# Fitting a nanobody to an archaeal L7Ae-family protein

The surface covered by this nanobody centered on an exposed loop, flanked by a short helical stretch and the tip of another helix. It belonged to a ribosomal L7Ae/L30e/S12e/Gadd45 family protein from a Candidatus Woesearchaeota archaeon.

Target sequence: MAKPSDESGEIKKLLDAGKLVVGTDRTMKHLKNGSAKKVFLSKNVSQETHADVERYARLGGVDVVHAQLTSDEFGALCRRPFGISVLSVAKE

Starting nanobody: EVQLQASGGGLVQAGGSLRLSCAASRSIVSLPNFGWYRQAPGKQRELVASIFSSGLLNYPDSVKGRFAISRDNAENTVYLQMNSLKPEDTAVYYCNTAPSENIQFWGQGTQVTVSS

Predicted starting complex, target first:
Amino acid sequence: MAKPSDESGEIKKLLDAGKLVVGTDRTMKHLKNGSAKKVFLSKNVSQETHADVERYARLGGVDVVHAQLTSDEFGALCRRPFGISVLSVAKE
Amino acid sequence: EVQLQASGGGLVQAGGSLRLSCAASRSIVSLPNFGWYRQAPGKQRELVASIFSSGLLNYPDSVKGRFAISRDNAENTVYLQMNSLKPEDTAVYYCNTAPSENIQFWGQGTQVTVSS
Repeated sequence: MAKPSDESGEIKKLLDAGKLVVGTDRTMKHLKNGSAKKVFLSKNVSQETHADVERYARLGGVDVVHAQLTSDEFGALCRRPFGISVLSVAKE
Repeated sequence: EVQLQASGGGLVQAGGSLRLSCAASRSIVSLPNFGWYRQAPGKQRELVASIFSSGLLNYPDSVKGRFAISRDNAENTVYLQMNSLKPEDTAVYYCNTAPSENIQFWGQGTQVTVSS
């Protein structure tokens, strides 16, 4: 059977612990400030968002996970009615 | 810009059913997602149903198996079928769409009251 991805379980734990940063704008702020620890990108993230995240993540040495979940599946996982392309974890 | 109007609320006995409608002021074909939320007095607004452009449906455990969201692009309407209603389902129900992460449109709510 298809195995669940490790990132979906990790994301769920972070969400339940209140440690998940949701959305592109908030994640980019953390990346630019050097306060992002890890970023998750949806399978169908836009080229523009992908390039922006990778650029700042590379500069800051931030781990970027290219998830197997679509933006709709990220939204569902985060209990939102909307697609979500970017999730992250802040340092500290 | 889109204007949404939720309707179909009312008073119903526990175990009953209601069907809520969310009518849009324009075509919903291009709108990617819809959600139904509810808010009881003194509580935070909570999501109770989602439908995504992919066809994915999502419900919290509290309503799963009892509520069903659907959309009808030809009618420019999104529905929430609510079955096996409980007094704890009493709330104002709102519909919502978000064309992008930073843009959300909310409808005015409709009151649902479930008596014991």

Numbering ran sequentially along each chain, without an antibody scheme. Every structure here was computed, and each verdict on binding was a prediction from a modeled interface, not a measurement.

The target's loop presented P81 and F82 to all three of the binder's CDRs and part of its framework. CDR2 also covered the target's helical D72, E73, G75 and A76, while CDR3 reached across to G23, T24 and D25. A script chose the edits, and each mutant was built on and compared with the incumbent, the best design up to that point.

## CDR2 and the target's proline loop

The first mutant combined S50T and F52E. The binder's S50 rested against target P81, while F52 lay across target D72, G75, A76, P81 and F82. The pair was predicted to weaken binding. The mutant could not be placed reliably on the target, perhaps because glutamate brought a negative charge near D72 and into a largely nonpolar patch.

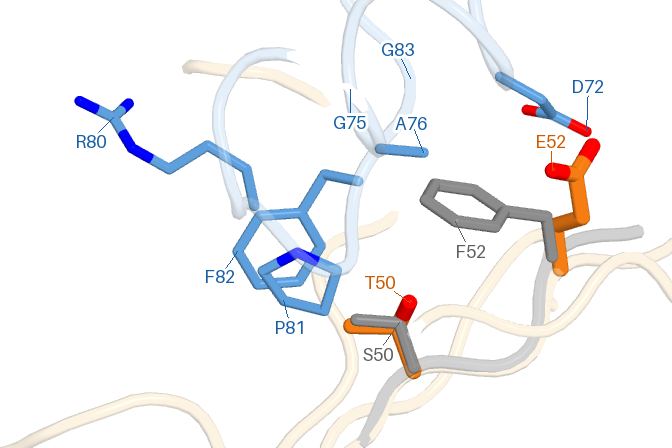
F52E and S50T overlaid on the incumbent's pose near target D72, P81 and F82, with old side chains gray, new ones orange and target residues blue. The close-ups each come from a single predicted structure, whose polar contacts are dashed; some don't hold up in repeat predictions, and the text doesn't count them.

G35R and F52Y came next, changing a CDR1 glycine that grazed target P81 and adding a hydroxyl to the ring beside it. This mutant was expected to be a weaker binder. Its position was uncertain, and either the long arginine or the hydroxyl could have crowded the loop.

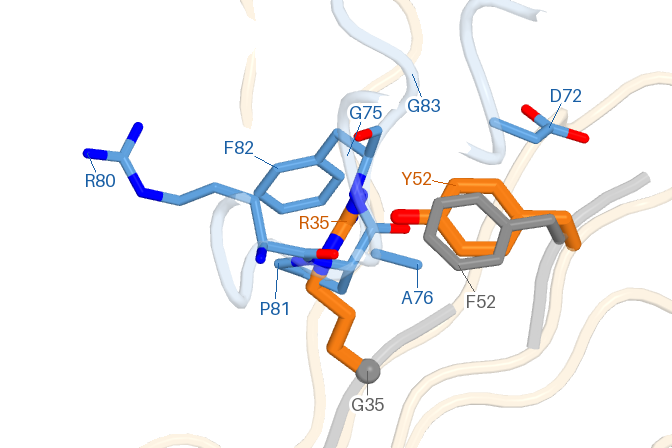
F52Y and G35R overlaid on the incumbent's pose near target A76, P81 and F82.

F52M, on its own, exchanged the ring spanning the target's helix and loop for a flexible chain. It was predicted to be deleterious, and no dependable complex emerged. Since methionine is also hydrophobic, the site seemed to favor phenylalanine's flat, rigid shape in particular.

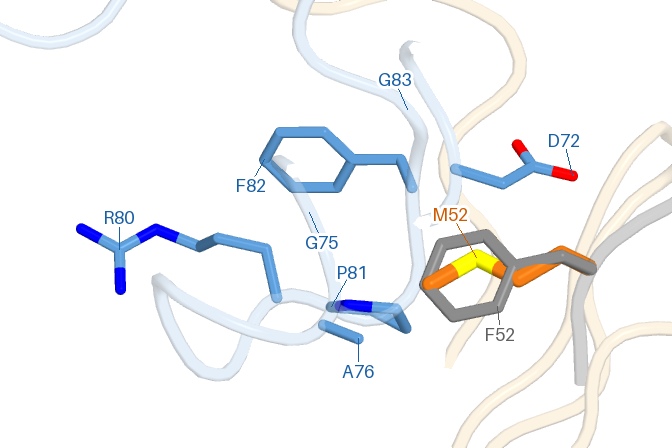
F52M beside target D72, A76, P81 and F82.

S50Y enlarged the serine against target P81, and N102D altered the CDR3 asparagine that hydrogen-bonded to target D25. Together they were predicted to weaken binding. The binding mode was unresolved, but tyrosine may have lacked room, and aspartate would have faced another acid.

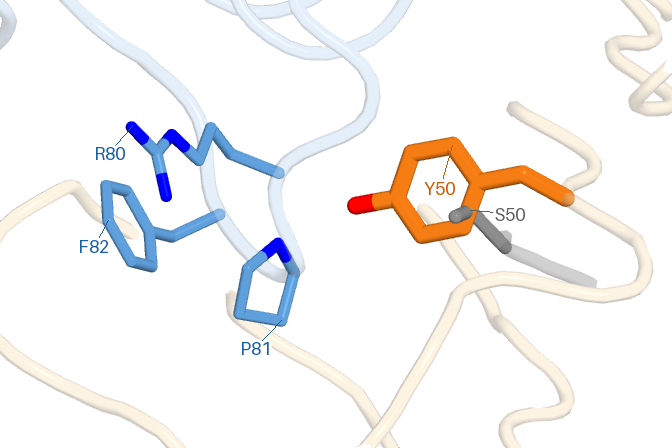
S50Y beside target R80, P81 and F82.

## CDR1 and the neighboring contacts

N33I, F52L, N96Y and E101Y arrived together. Besides removing the F52 ring, they changed N33, which leaned on target P81 and F82; N96, which brushed P81; and E101, which touched target G23 and hydrogen-bonded to the backbone and side chain of T24. The set was predicted to be deleterious. With no trustworthy pose and so many contacts altered, no single edit could be blamed.

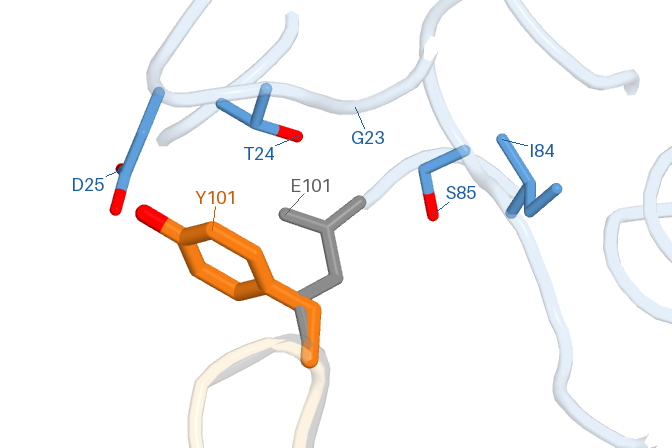
E101Y overlaid on the incumbent's pose near target G23, T24 and D25.

N33H changed only the CDR1 asparagine against target P81 and F82. The result was expected to be a weaker binder. It found no well-defined position, possibly because a rigid imidazole fitted poorly so close to the loop.

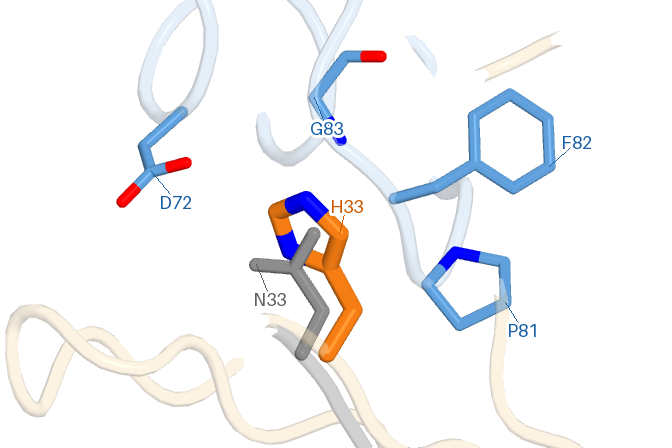
N33H beside target P81 and F82.

F52N put a small amide in place of the ring over the target's helix and loop, while N96A trimmed a marginal contact with target P81. The combination was predicted to weaken binding. The modeled complex was unreliable, and lost nonpolar surface at binder position 52 was a plausible cause.

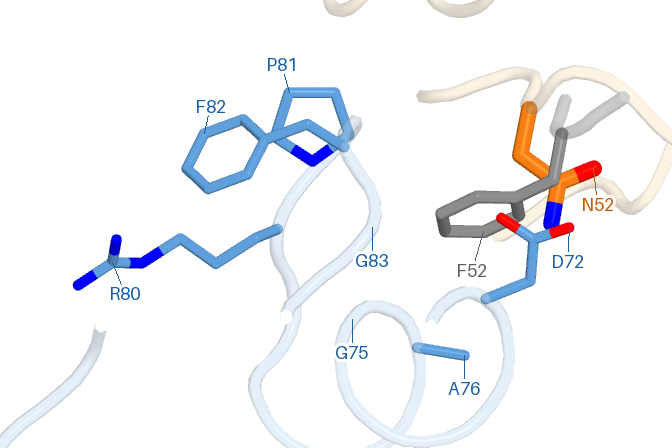
F52N beside target A76, P81 and F82.

S54T added a methyl group to the CDR2 serine whose backbone and side chain hydrogen-bonded to target D72. The edit was predicted to be deleterious. No clear pose remained to explain why, although branching next to the backbone may have disturbed the CDR2 turn.

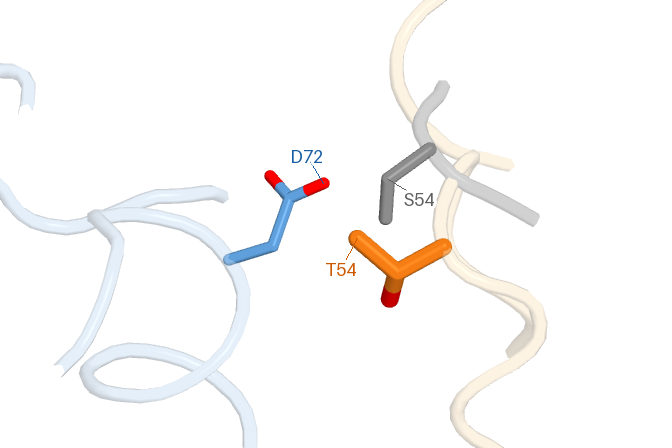
S54T beside target D72.

F52I swapped the same central ring for a branched chain, and Q104S shortened a CDR3 residue that skimmed target F82. This pair was predicted to weaken binding. Its placement was doubtful, and isoleucine probably could not reproduce the ring's broad coverage.

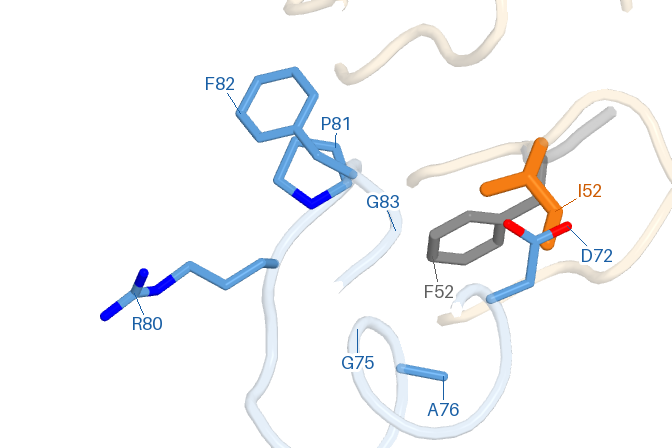
F52I overlaid on the incumbent's pose near target A76, P81 and F82.

## Around the target's A76 and P81

One mutant carried F34L, G35T, S54K and N58Q. The binder's F34 and G35 had only grazed target P81, S54 had bonded to target D72, and N58 had rested on target A76 while hydrogen-bonding to its backbone. Overall, the set was predicted to be neutral, and the incumbent stayed.

T35 now sat against target P81, and Q58 reached A76, R79 and the backbone of R80. L34 and K54 made no lasting contact. The binder's N33 traded its packing for a hydrogen bond to the P81 backbone, and L47 lost touch with R80. Gains may have offset losses, so the serine's bonds to D72 appeared dispensable in this setting.

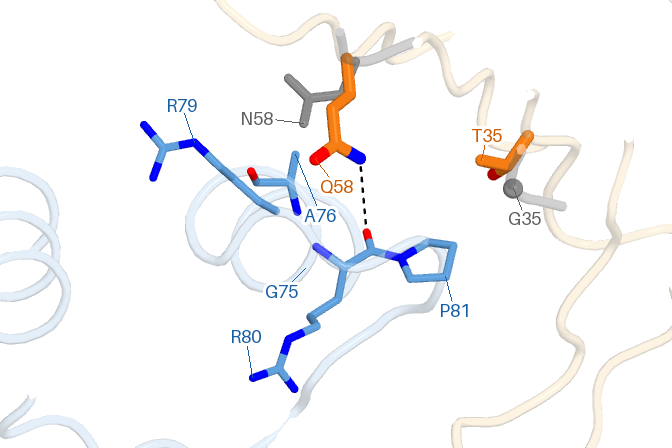
N58Q and G35T near target A76, R79, R80 and P81.

N33L and N58W replaced the amides facing target P81 and F82, and target A76, with hydrophobic groups. The mutant was expected to be a weaker binder. It lacked a credible pose, and tryptophan's bulk or leucine's inability to form side-chain hydrogen bonds could each have contributed.

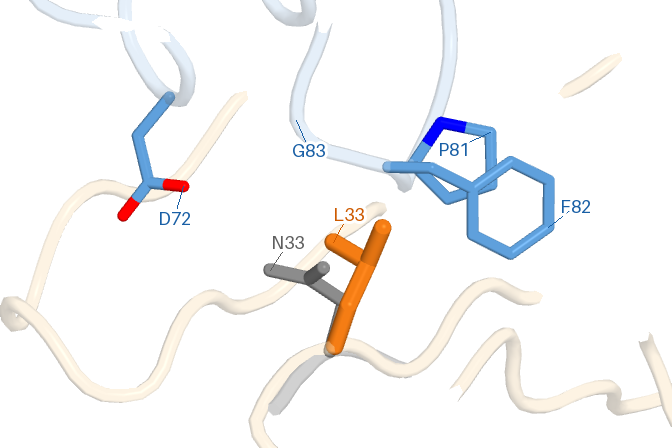
N33L overlaid on the incumbent's pose near target P81 and F82.

G35Q and S50M lengthened two small binder residues bordering target P81. They were predicted to be deleterious. The model could not settle on an arrangement, perhaps because both long chains competed for space the proline needed.

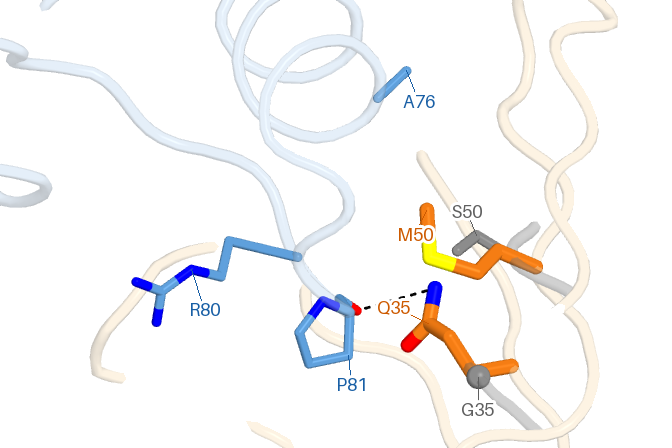
S50M and G35Q near target A76, R80 and P81.

S53R, N58V, N96V and N102Y were tried as a group. S53 and N96 had lightly touched target D72 and P81, respectively, while N58 and N102 had hydrogen-bonded to target A76 and D25. The predicted effect on binding was neutral, leaving the incumbent in place.

V58 kept contact with target A76, joined there by the binder's L56, and V96 met P81. R53 and Y102 held no regular contact. The binder's N33 gained a bond to the P81 backbone but left F82, while L47 left R80 and S50 left P81. New nonpolar contacts may have compensated for those lost.

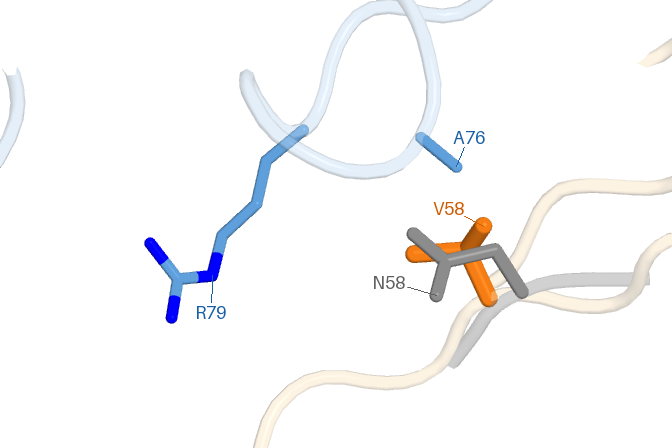
N58V beside target A76 and R79.

N33D charged the residue against target P81 and F82, and I51A shrank a CDR2 residue at the fringe of P81. The pair was predicted to weaken binding. No convincing complex formed; the charge may have been costly beside nonpolar rings, or alanine may have supported CDR2 less well.

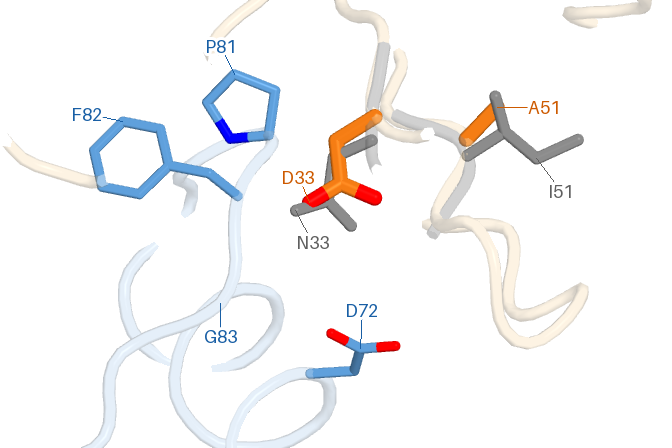
N33D and I51A near target P81 and F82.

## CDR1, CDR3 and the rim of the interface

P32R, N33S, N58D and N102A changed a binder proline with no regular target contact and the asparagines facing target P81 and F82, A76, and D25, respectively. This mutant was predicted to strengthen binding and became the incumbent, carrying all four edits forward.

S33 hydrogen-bonded to the target's P81 backbone, and D58 still rested on A76 without the old hydrogen bond. Neither R32 nor A102 engaged the target consistently. A compact hydrogen-bond donor may have suited position 33, and D58 may have benefited from the nearby target R79, but no edit was isolated.

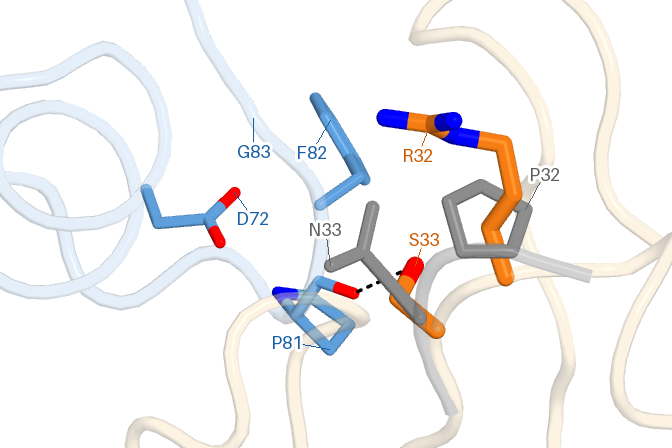
N33S and P32R near target P81 and F82.

P99A removed a CDR3 proline that had no persistent contact with the target. It was predicted to be beneficial and was kept. A99 only brushed target F82, but the binder's E101 gained a salt bridge to target R80. Releasing proline's backbone constraint probably let CDR3 adjust.

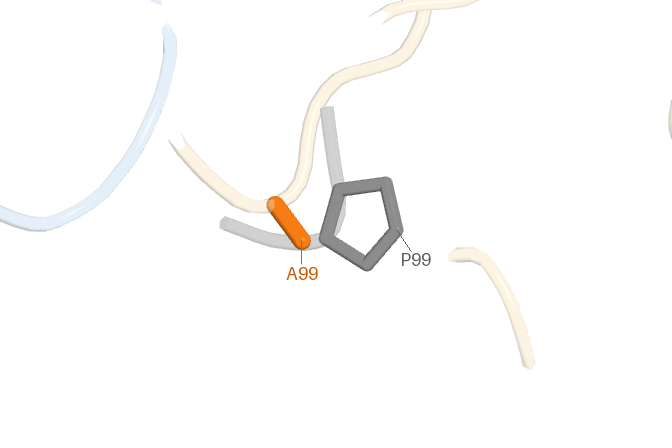
P99A, with no target residue close enough to be drawn.

D58Y and A98Y placed aromatic rings where the binder had touched target A76 and F82, respectively. They were predicted to weaken binding severely. The mutant had no reliable pose, suggesting that at least one site could not accommodate so large a group.

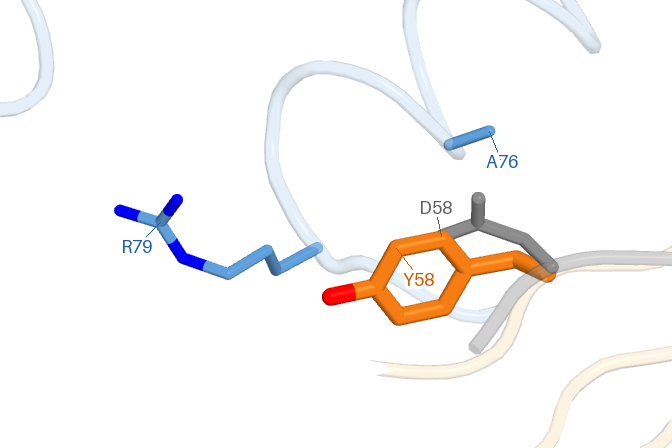
D58Y beside target A76 and R79.

L31E changed a CDR1 leucine lacking any stable target contact, and S53R revisited the serine at the edge of target D72. The mutant was expected to be a stronger binder and took over as incumbent. E31 stayed clear of the target and R53 only grazed D72, so direct contacts did not explain the gain. Longer-range attraction between R53 and the acidic helix was one possibility.

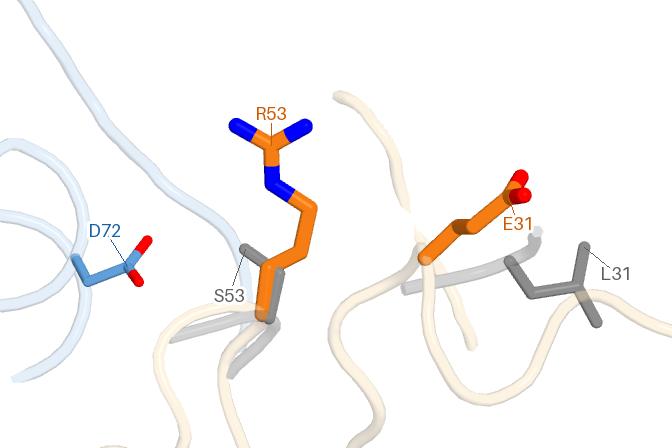
S53R and L31E, with target D72.

A98G and S100G stripped the side chains from CDR3 residues that rested on and skimmed target F82, respectively. The pair was predicted to strengthen binding, and both edits were kept.

G98 now touched F82 only lightly, and G100 made no consistent contact. The binder's E101 gave up target R80 and F82 in exchange for contact with G23 and a hydrogen bond to the T24 backbone, while S33 regained its bond to the P81 backbone, which had lapsed along the way. Glycine's flexibility likely allowed the loop to reseat.

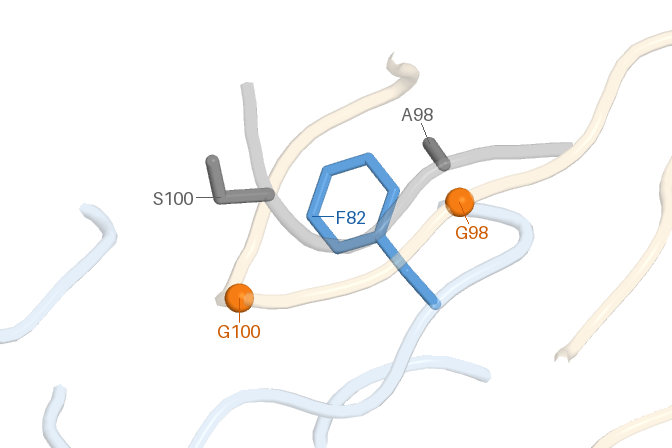
A98G and S100G beside target F82.

## The whole interface

That last mutant was the best overall, expected to be a far stronger binder than the start, with a confidently modeled interface. It carried L31E, P32R, N33S, S53R, N58D, A98G, P99A, S100G and N102A.

Final nanobody: EVQLQASGGGLVQAGGSLRLSCAASRSIVSERSFGWYRQAPGKQRELVASIFRSGLLDYPDSVKGRFAISRDNAENTVYLQMNSLKPEDTAVYYCNTGAGEAIQFWGQGTQVTVSS

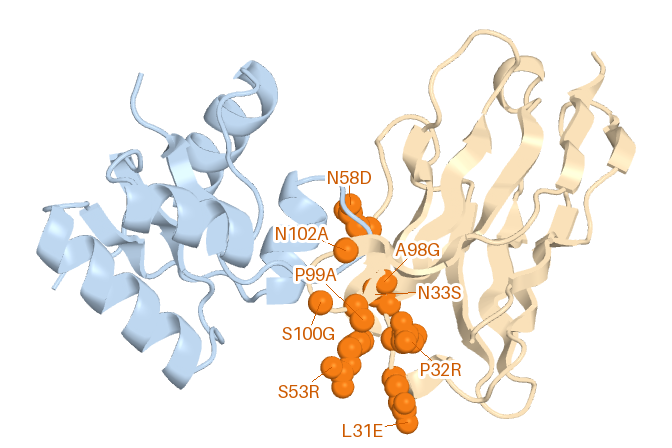
The final complex, with the target pale blue, the binder pale orange and side chains that differ from the start as orange spheres.

The predictions favored a close fit around the target's P81 and F82. The binder's F52 bridged that loop and the adjacent helix, supported by Y37, S50 and I103 at P81 and by L47 along R79 to P81. Every mutant that replaced F52 was predicted to bind more weakly, though only methionine was tested alone.

Around this core, the models favored small polar side chains at binder positions 33 and 50, leucine at 56 against target D72 and E73, and a modest-sized residue at 58 over A76. Serine at 54 supplied hydrogen bonds to D72, although one combination tolerated lysine. In CDR3, they favored a small, flexible stretch at 98 to 100 leading to E101, which finally touched target G23, T24 and I84 and hydrogen-bonded to T24 and the S85 backbone. The bond to target D25 appeared expendable.

The predictions argued against replacing F52 or introducing histidine at 33 or threonine at 54. Less directly, since those edits came in combinations, they also disfavored long or bulky side chains at 35 and 50 and large aromatics at 58 and 98.